# Designing an antibody Fv against a bacterial DUF4160 domain-containing protein

Target sequence: MPTLRIDGYKFRFYSSDQLEPQHVHVLRDKNVAKIWLRPVSVQYNRGYRSEELNAILRLTRENQAVLLEAWYGYFSK

Starting Fv: VH: EVQLVESGGGVVQPGGSLRLSCVASGFTFSSSLMNWVRQAPGKGLEWVAFVGPDGSLKYYAESVRGRFTISRDDSKNTVFLQMDSLRPEDTAIYYCAKEDGDEYLGFSSEVLDHWGQGTLVTVSS VL: QSALTQPASVSGSPGQSITISCTGTTSEVRSLDYLSWYQQHPGKAPKAIIFDASKRPSGISNRFSGSKFGNTASLTISGLQAEDEADYYCAADAKSEPYLFGGGTKVTVL

Predicted starting complex, target first:
Amino acid sequence: MPTLRIDGYKFRFYSSDQLEPQHVHVLRDKNVAKIWLRPVSVQYNRGYRSEELNAILRLTRENQAVLLEAWYGYFSK
Amino acid sequence: EVQLVESGGGVVQPGGSLRLSCVASGFTFSSSLMNWVRQAPGKGLEWVAFVGPDGSLKYYAESVRGRFTISRDDSKNTVFLQMDSLRPEDTAIYYCAKEDGDEYLGFSSEVLDHWGQGTLVTVSS
Amino acid sequence: QSALTQPASVSGSPGQSITISCTGTTSEVRSLDYLSWYQQHPGKAPKAIIFDASKRPSGISNRFSGSKFGNTASLTISGLQAEDEADYYCAADAKSEPYLFGGGTKVTVL
Repeated sequence: MPTLRIDGYKFRFYSSDQLEPQHVHVLRDKNVAKIWLRPVSVQYNRGYRSEELNAILRLTRENQAVLLEAWYGYFSK
Repeated sequence: EVQLVESGGGVVQPGGSLRLSCVASGFTFSSSLMNWVRQAPGKGLEWVAFVGPDGSLKYYAESVRGRFTISRDDSKNTVFLQMDSLRPEDTAIYYCAKEDGDEYLGFSSEVLDHWGQGTLVTVSS
Repeated sequence: QSALTQPASVSGSPGQSITISCTGTTSEVRSLDYLSWYQQHPGKAPKAIIFDASKRPSGISNRFSGSKFGNTASLTISGLQAEDEADYYCAADAKSEPYLFGGGTKVTVL
């Protein structure tokens, strides 16, 4: 499973994600967020404060193309 | 060739302190993700601590939180584990381990792909 | 007790296949997708032999294979050899820590 590490966050996918719209899980310490990729928006947030969640959304938008490429590359196999 | 060499282990009394070092070579250390894992005599593996690039991101196992401090000095390619308020249950071989992947260098796996030989810490009264 | 349960020991004869189970609780283990297996010979450091549940690092024999089903990961060693006698640990991404290790399984080659 691919994992992209940026600013201490792990951007990762799970095998069960294939049946859902394109998204990424963003993990740091015990916090997790589920972020849609088309368009970038929060589906689920556990533990991140608003300021940090906004930073996560910015990072996700900045890396949206590579995250989508990884999604299609991984799940089209 | 990736190499990790731990040092600083020894015998201390309960309540004492010890500082472990792990000198790294064979990879780009400054972007690396470094861990300490311990193994009590005759027991299994237990993850202890993590430090990310730049040294600001640190995580600890609950059993050591508040007593142990992980740090890094990128100019010396070295990871440290400062162990304070040591207890007999901290007796173990302490391994330095490199996680696969580097920050900003694309996608990677989540595995401890290289380990040092370990250094023994004994806490006994 | 670890939230990853492994049998204490497994044995087999040379040439046989053996399987080691690693079962996680859904309350603690995030996913088996990132599960890794480590081999440790006596007096040596652990060595990664499986990552991402089923992939092998470079240099690891294809006699080692990993799989998962439900909440259980499995390590299979085919063509068992004397050098496979070691302790084997699974590790998974958990809510409390990034590398939650199982209790370990001693493999004995009879």

The site spans the target's first residues, Met1 to Gly8, along with Lys10, Arg12 to Tyr14, Leu27 to Lys30, and the helical residues Val66, Glu69, Ala70 and Tyr74. Binder residues carry H: or L: for the heavy or light chain, while target residues have no prefix. Numbering is sequential along each chain.

All structures and binding effects here come from computation, not measurement. Each trial is compared with the baseline, the best design so far, which changes only where stated.

## Heavy CDR3 and its neighbours

Q: What comes of H:glycine 106 to alanine, H:phenylalanine 107 to tyrosine, H:glutamate 110 to aspartate and L:serine 31 to tyrosine?

A: The variant ranks far worse, with no reliable pose. In the baseline, H:Gly106 grazes Thr3 and Leu4, H:Phe107 rests on Pro2 through Leu4 and Ala70, H:Glu110 forms salt bridges with Lys10 and Arg12, and L:Ser31 touches Tyr14. Added bulk or a shorter acid could disturb this fit, but no single replacement can be blamed.

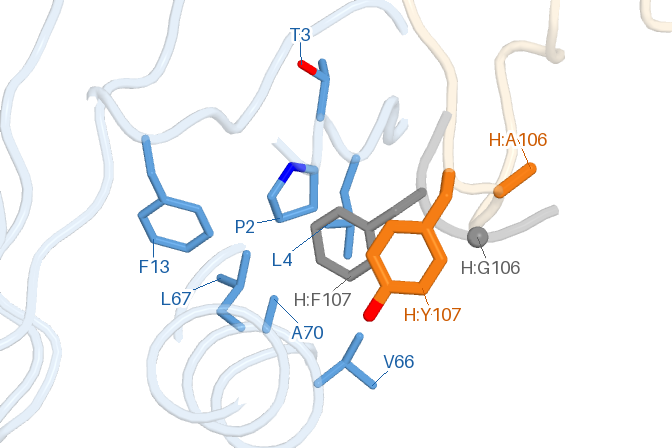
H:phenylalanine 107 to tyrosine and H:glycine 106 to alanine near Pro2, Leu4 and Ala70, with old side chains gray, new ones orange and target residues blue. Dashes in these pictures mark polar contacts in a single prediction; a bond that most other predictions lack is treated as absent in the text.

Q: What about H:leucine 57 to aspartate with H:glutamate 110 to tryptophan?

A: This scores far below the baseline and cannot be placed confidently. H:Leu57 lies against Gly8 and Arg28. Tryptophan cannot supply the charge with which H:Glu110 pairs with Lys10 and Arg12, a plausible cost, though untested alone.

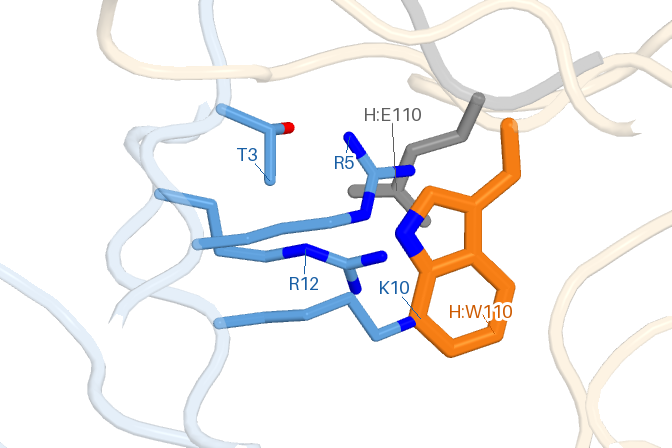
H:glutamate 110 to tryptophan, laid onto the earlier pose beside Thr3, Lys10 and Arg12.

Q: How does H:phenylalanine 107 to threonine fare?

A: It ranks far worse, and its pose is uncertain. This particular baseline may depend on the ring's broad contact with Pro2, Thr3, Leu4 and Ala70.

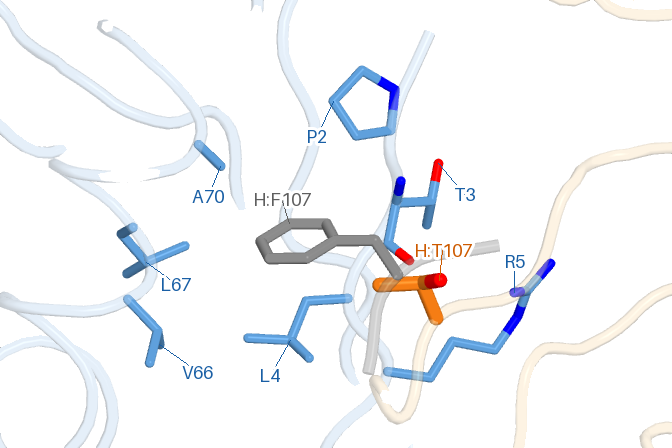
H:phenylalanine 107 to threonine, laid onto the earlier pose near Pro2, Leu4 and Ala70.

## Light CDR1 and the surrounding loops

Q: What follows from H:tyrosine 104 to glutamate with L:arginine 30 to glycine?

A: The pair ranks worse, without a dependable pose. In the baseline, H:Tyr104 packs against Ile6 and hydrogen-bonds to Asp7, while L:Arg30 leans on Leu27. Glutamate might repel Asp7, and glycine offers no side chain to pack.

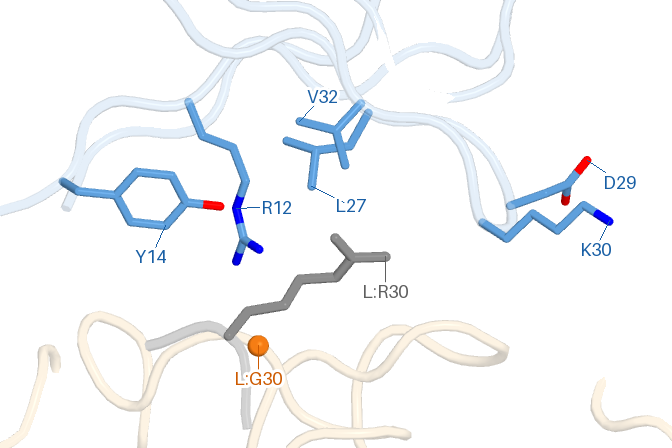
L:arginine 30 to glycine near Leu27, Asp29 and Lys30.

Q: And L:aspartate 33 to tyrosine?

A: It scores far below the baseline, and no clear pose emerges. The aspartate sits against Met1 and Tyr14 and hydrogen-bonds to Ser15, a niche that may suit a small polar group better than a ring.

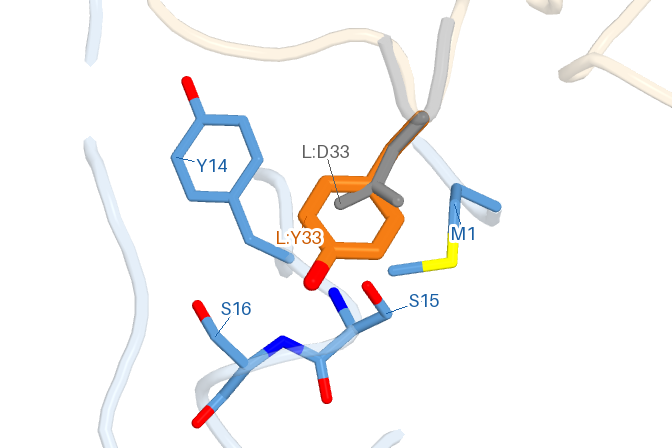
L:aspartate 33 to tyrosine, laid onto the earlier pose beside Met1, Tyr14 and Ser15.

Q: What happens with H:glycine 52 to lysine, H:leucine 57 to glutamate, L:serine 31 to aspartate and L:lysine 95 to isoleucine?

A: The variant ranks better and becomes the baseline. H:Lys52 hydrogen-bonds to the Arg5 backbone, where glycine made no steady contact. H:Glu57 trades packing on Gly8 and Arg28 for a hydrogen bond to the Asp7 backbone, despite their like charges. L:Asp31 keeps touching Tyr14, now hydrogen-bonds to it, and forms a salt bridge with Arg12. L:Ile95 removes a positive charge near Arg46 and packs against Asp29 and Lys30.

Elsewhere, H:Phe50 takes over from H:Leu33 against Arg5, heavy CDR3 reaches Val66, and H:Tyr59 leaves Asp29. Better charge matching may help, but the credit belongs to the set.

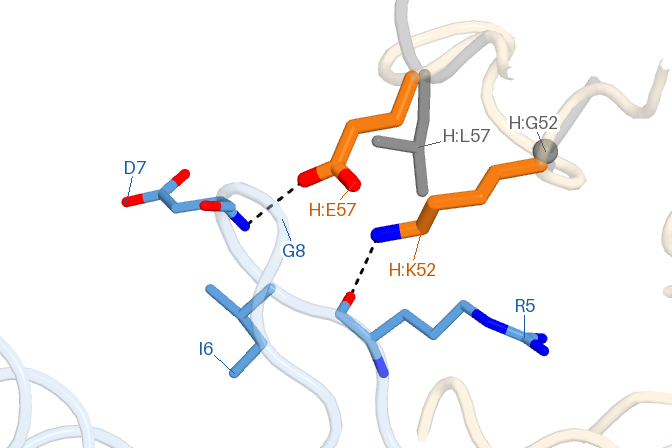
H:leucine 57 to glutamate and H:glycine 52 to lysine near Arg5, Asp7 and Gly8, with the old binder laid onto the new pose.

## Around the target's N terminus

Q: What does H:phenylalanine 107 to leucine do?

A: It ranks about the same. Leucine keeps Pro2, Leu4 and Ala70 but gives up Thr3, Val66 and Leu67, suggesting that this baseline does not need the ring.

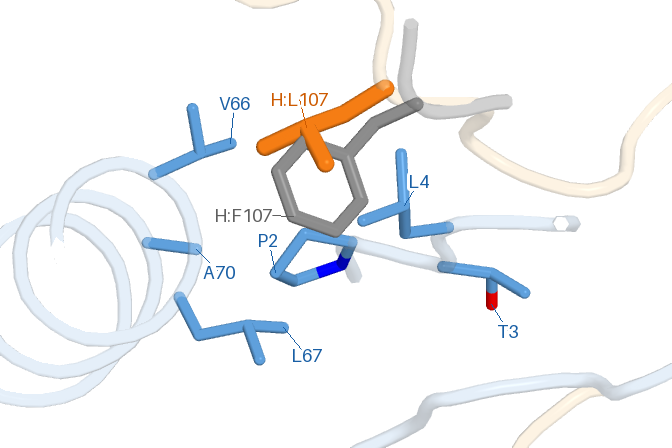
H:phenylalanine 107 to leucine among Pro2, Leu4, Val66 and Ala70.

Q: How does H:serine 109 to asparagine compare?

A: It scores above the baseline and is kept. Serine only brushes Met1, and asparagine brushes Pro2 as well, which explains little. The benefit may be indirect: H:Glu110 regains its Lys10 salt bridge and L:Tyr34 hydrogen-bonds to Thr3, although H:Leu105 leaves Val66.

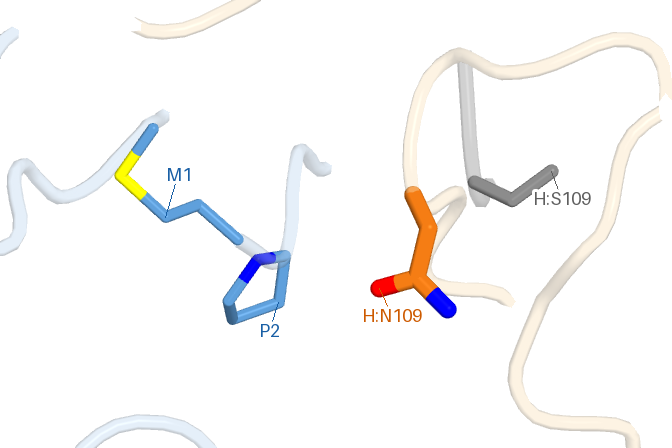
H:serine 109 to asparagine beside Met1 and Pro2.

Q: What does H:phenylalanine 107 to threonine do on this baseline?

A: Here it ranks better and is carried forward. Threonine holds Pro2, Thr3 and Leu4 while releasing Val66, Leu67 and Ala70. H:Leu105 now covers Val66 and Ala70, so the smaller residue may let its neighbour settle onto the helix. The same replacement fared far worse earlier: its value depends on the rest of the binder.

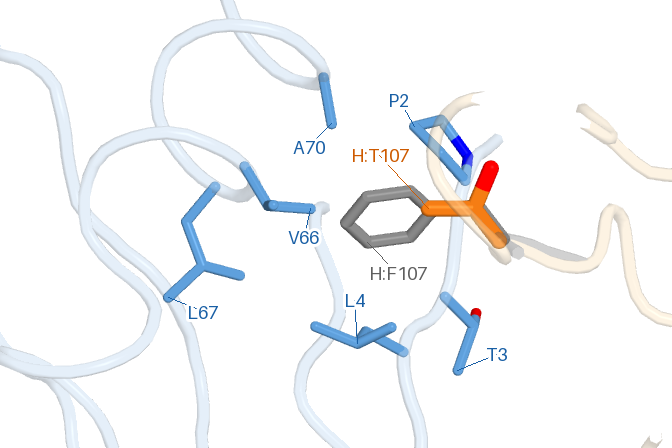
H:phenylalanine 107 to threonine near Pro2, Leu4, Val66 and Ala70.

Q: What results from H:threonine 107 to valine, L:aspartate 31 to serine, L:leucine 35 to valine and L:lysine 55 to asparagine?

A: Together they rank far worse. H:Val107 keeps threonine's contacts, and L:35 makes no steady contact either way. L:Ser31 loses the Arg12 salt bridge and Tyr14 hydrogen bond, and L:Asn55 loses lysine's hydrogen bond to Tyr74. These losses may outweigh new salt bridges from H:Glu99 and H:Glu110 to Arg5.

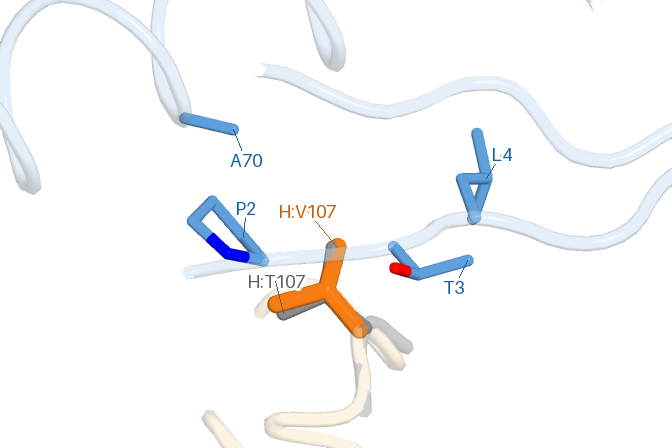
H:threonine 107 to valine near Pro2, Thr3 and Leu4.

## The light-chain loops

Q: What is the effect of L:glutamate 97 to glutamine?

A: The ranking is essentially unchanged. Neither side chain steadily touches the target, so this charge seems to matter little.

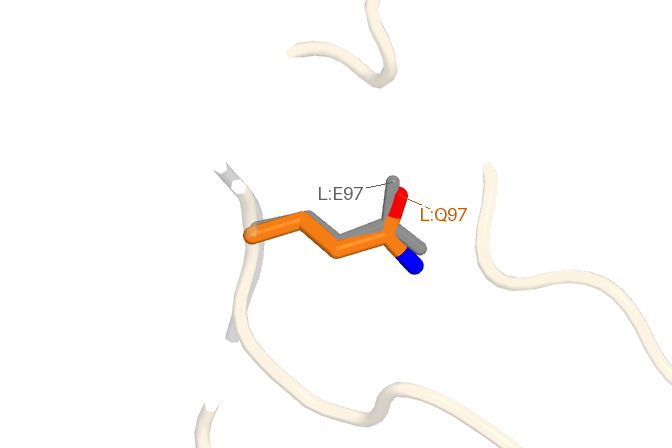
L:glutamate 97 to glutamine, with no target residue close enough to draw.

Q: How about L:aspartate 33 to leucine?

A: It falls far below the baseline, with no trustworthy pose. By now the aspartate only packs against Tyr14, too little to explain the drop. Since tyrosine also fared badly, its charge or small size probably matters.

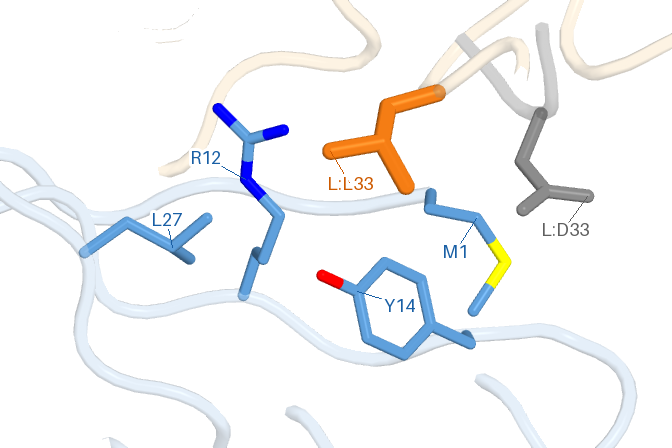
L:aspartate 33 to leucine near Met1, Arg12 and Tyr14.

Q: Where does L:serine 27 to methionine land?

A: It scores about level with the baseline. Serine just grazes Lys30, and methionine finds no lasting partner, as fits a peripheral position.

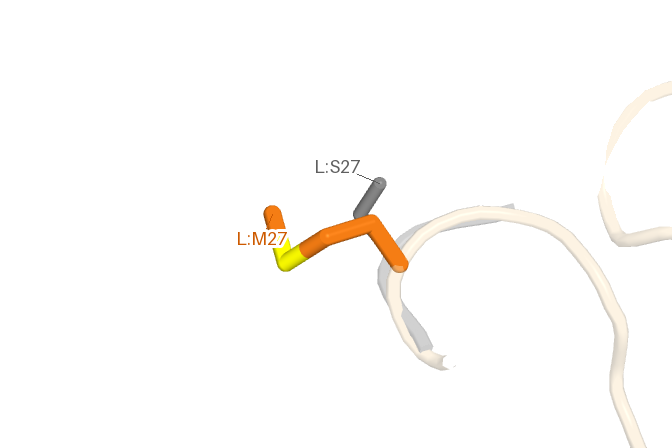
L:serine 27 to methionine, with no target residue in drawing range.

## The helical face and the Arg5 strand

Q: What happens with H:leucine 105 to phenylalanine and L:lysine 55 to asparagine?

A: The pair ranks worse. Phenylalanine keeps Val66 and Glu69 but loses Ala70, and asparagine again drops the Tyr74 hydrogen bond. Either loss could be responsible.

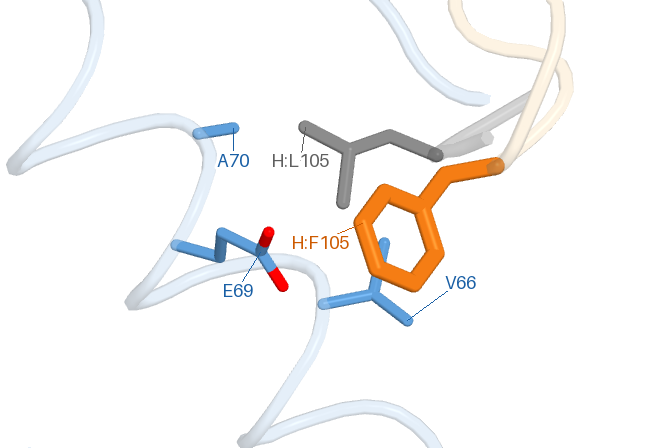
H:leucine 105 to phenylalanine against Val66, Glu69 and Ala70.

Q: What of H:phenylalanine 50 to asparagine, H:asparagine 109 to glutamate, L:aspartate 52 to glutamate and L:proline 98 to glutamine?

A: This variant scores far below the baseline and has no convincing pose. In the baseline, H:Phe50 packs against Arg5 and L:Pro98 skims it, while L:Asp52 hydrogen-bonds to the Met1 backbone, with H:Asn109 nearby. Losing the ring or crowding acids around Met1 could each hurt.

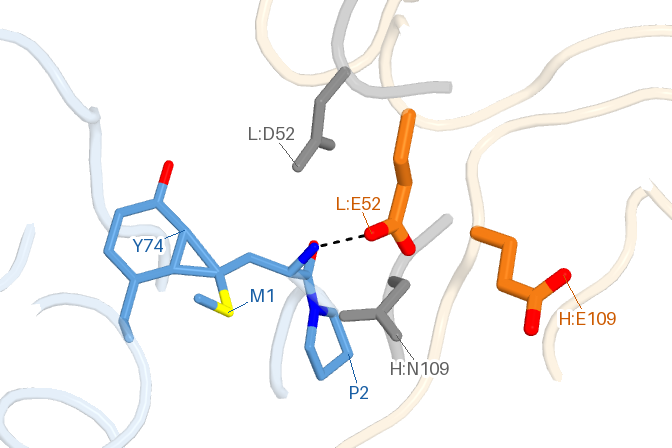
L:aspartate 52 to glutamate and H:asparagine 109 to glutamate near Met1, Pro2 and Tyr74.

Q: How do H:leucine 33 to aspartate and H:proline 53 to serine fare?

A: They rank better, and both are kept. Where leucine only grazes Arg5, H:Asp33 forms a salt bridge, and H:Glu99 regains its own. H:Glu57 also no longer sits close to the charge of Asp7. H:53 makes no steady contact before or after. Pairing Arg5 with acids is the likeliest explanation, though serine could contribute by changing the loop's shape.

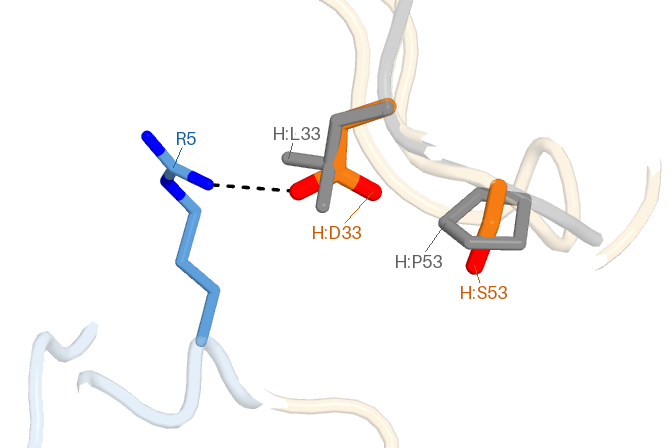
H:leucine 33 to aspartate and H:proline 53 to serine, shown with Arg5.

## The whole interface

That variant is the best overall. It ranks far better than the start, and its predicted interface is confident.

Final Fv: VH: EVQLVESGGGVVQPGGSLRLSCVASGFTFSSSDMNWVRQAPGKGLEWVAFVKSDGSEKYYAESVRGRFTISRDDSKNTVFLQMDSLRPEDTAIYYCAKEDGDEYLGTSNEVLDHWGQGTLVTVSS VL: QSALTQPASVSGSPGQSITISCTGTTSEVRDLDYLSWYQQHPGKAPKAIIFDASKRPSGISNRFSGSKFGNTASLTISGLQAEDEADYYCAADAISEPYLFGGGTKVTVL

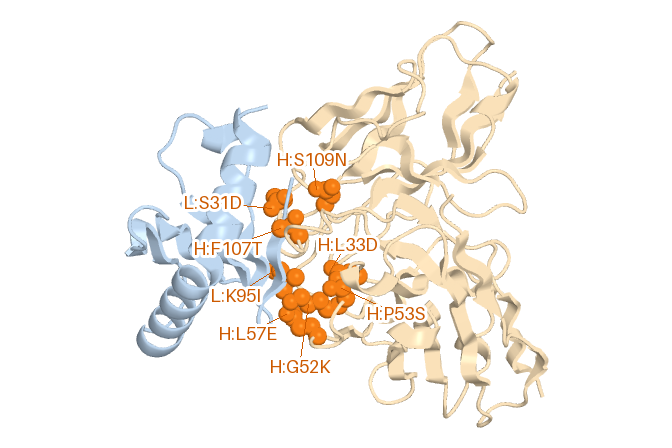
The final complex, with the target pale blue, the binder pale orange and side chains that differ from the start as orange spheres.

The predictions favor acids facing the target's basic strands: H:Asp33 and H:Glu99 at Arg5, H:Glu110 and L:Asp93 at Lys10 and Arg12, and L:Asp31 at Arg12. They also favor polar partners for exposed backbone, with H:Lys52 at Arg5, H:Glu57 at Asp7 and Gly8, H:Ser108 at Thr3 and L:Asp52 at Met1. L:Lys55 adds a hydrogen bond to Tyr74.

Modelled packing comes from aromatic H:Phe50 on Arg5 and L:Tyr34 on Met1, Arg12 and Tyr14, and from aliphatic H:Leu105 on the helix and L:Ile95 on Asp29 and Lys30. Once the surrounding replacements are in place, compact threonine suits H:107, and asparagine is preferred to serine at H:109.

The clearest thing to avoid is a larger, uncharged residue at L:33. Replacing H:Glu110, L:Asp31 or L:Lys55 also looks unfavorable, though that evidence comes only from combined replacements.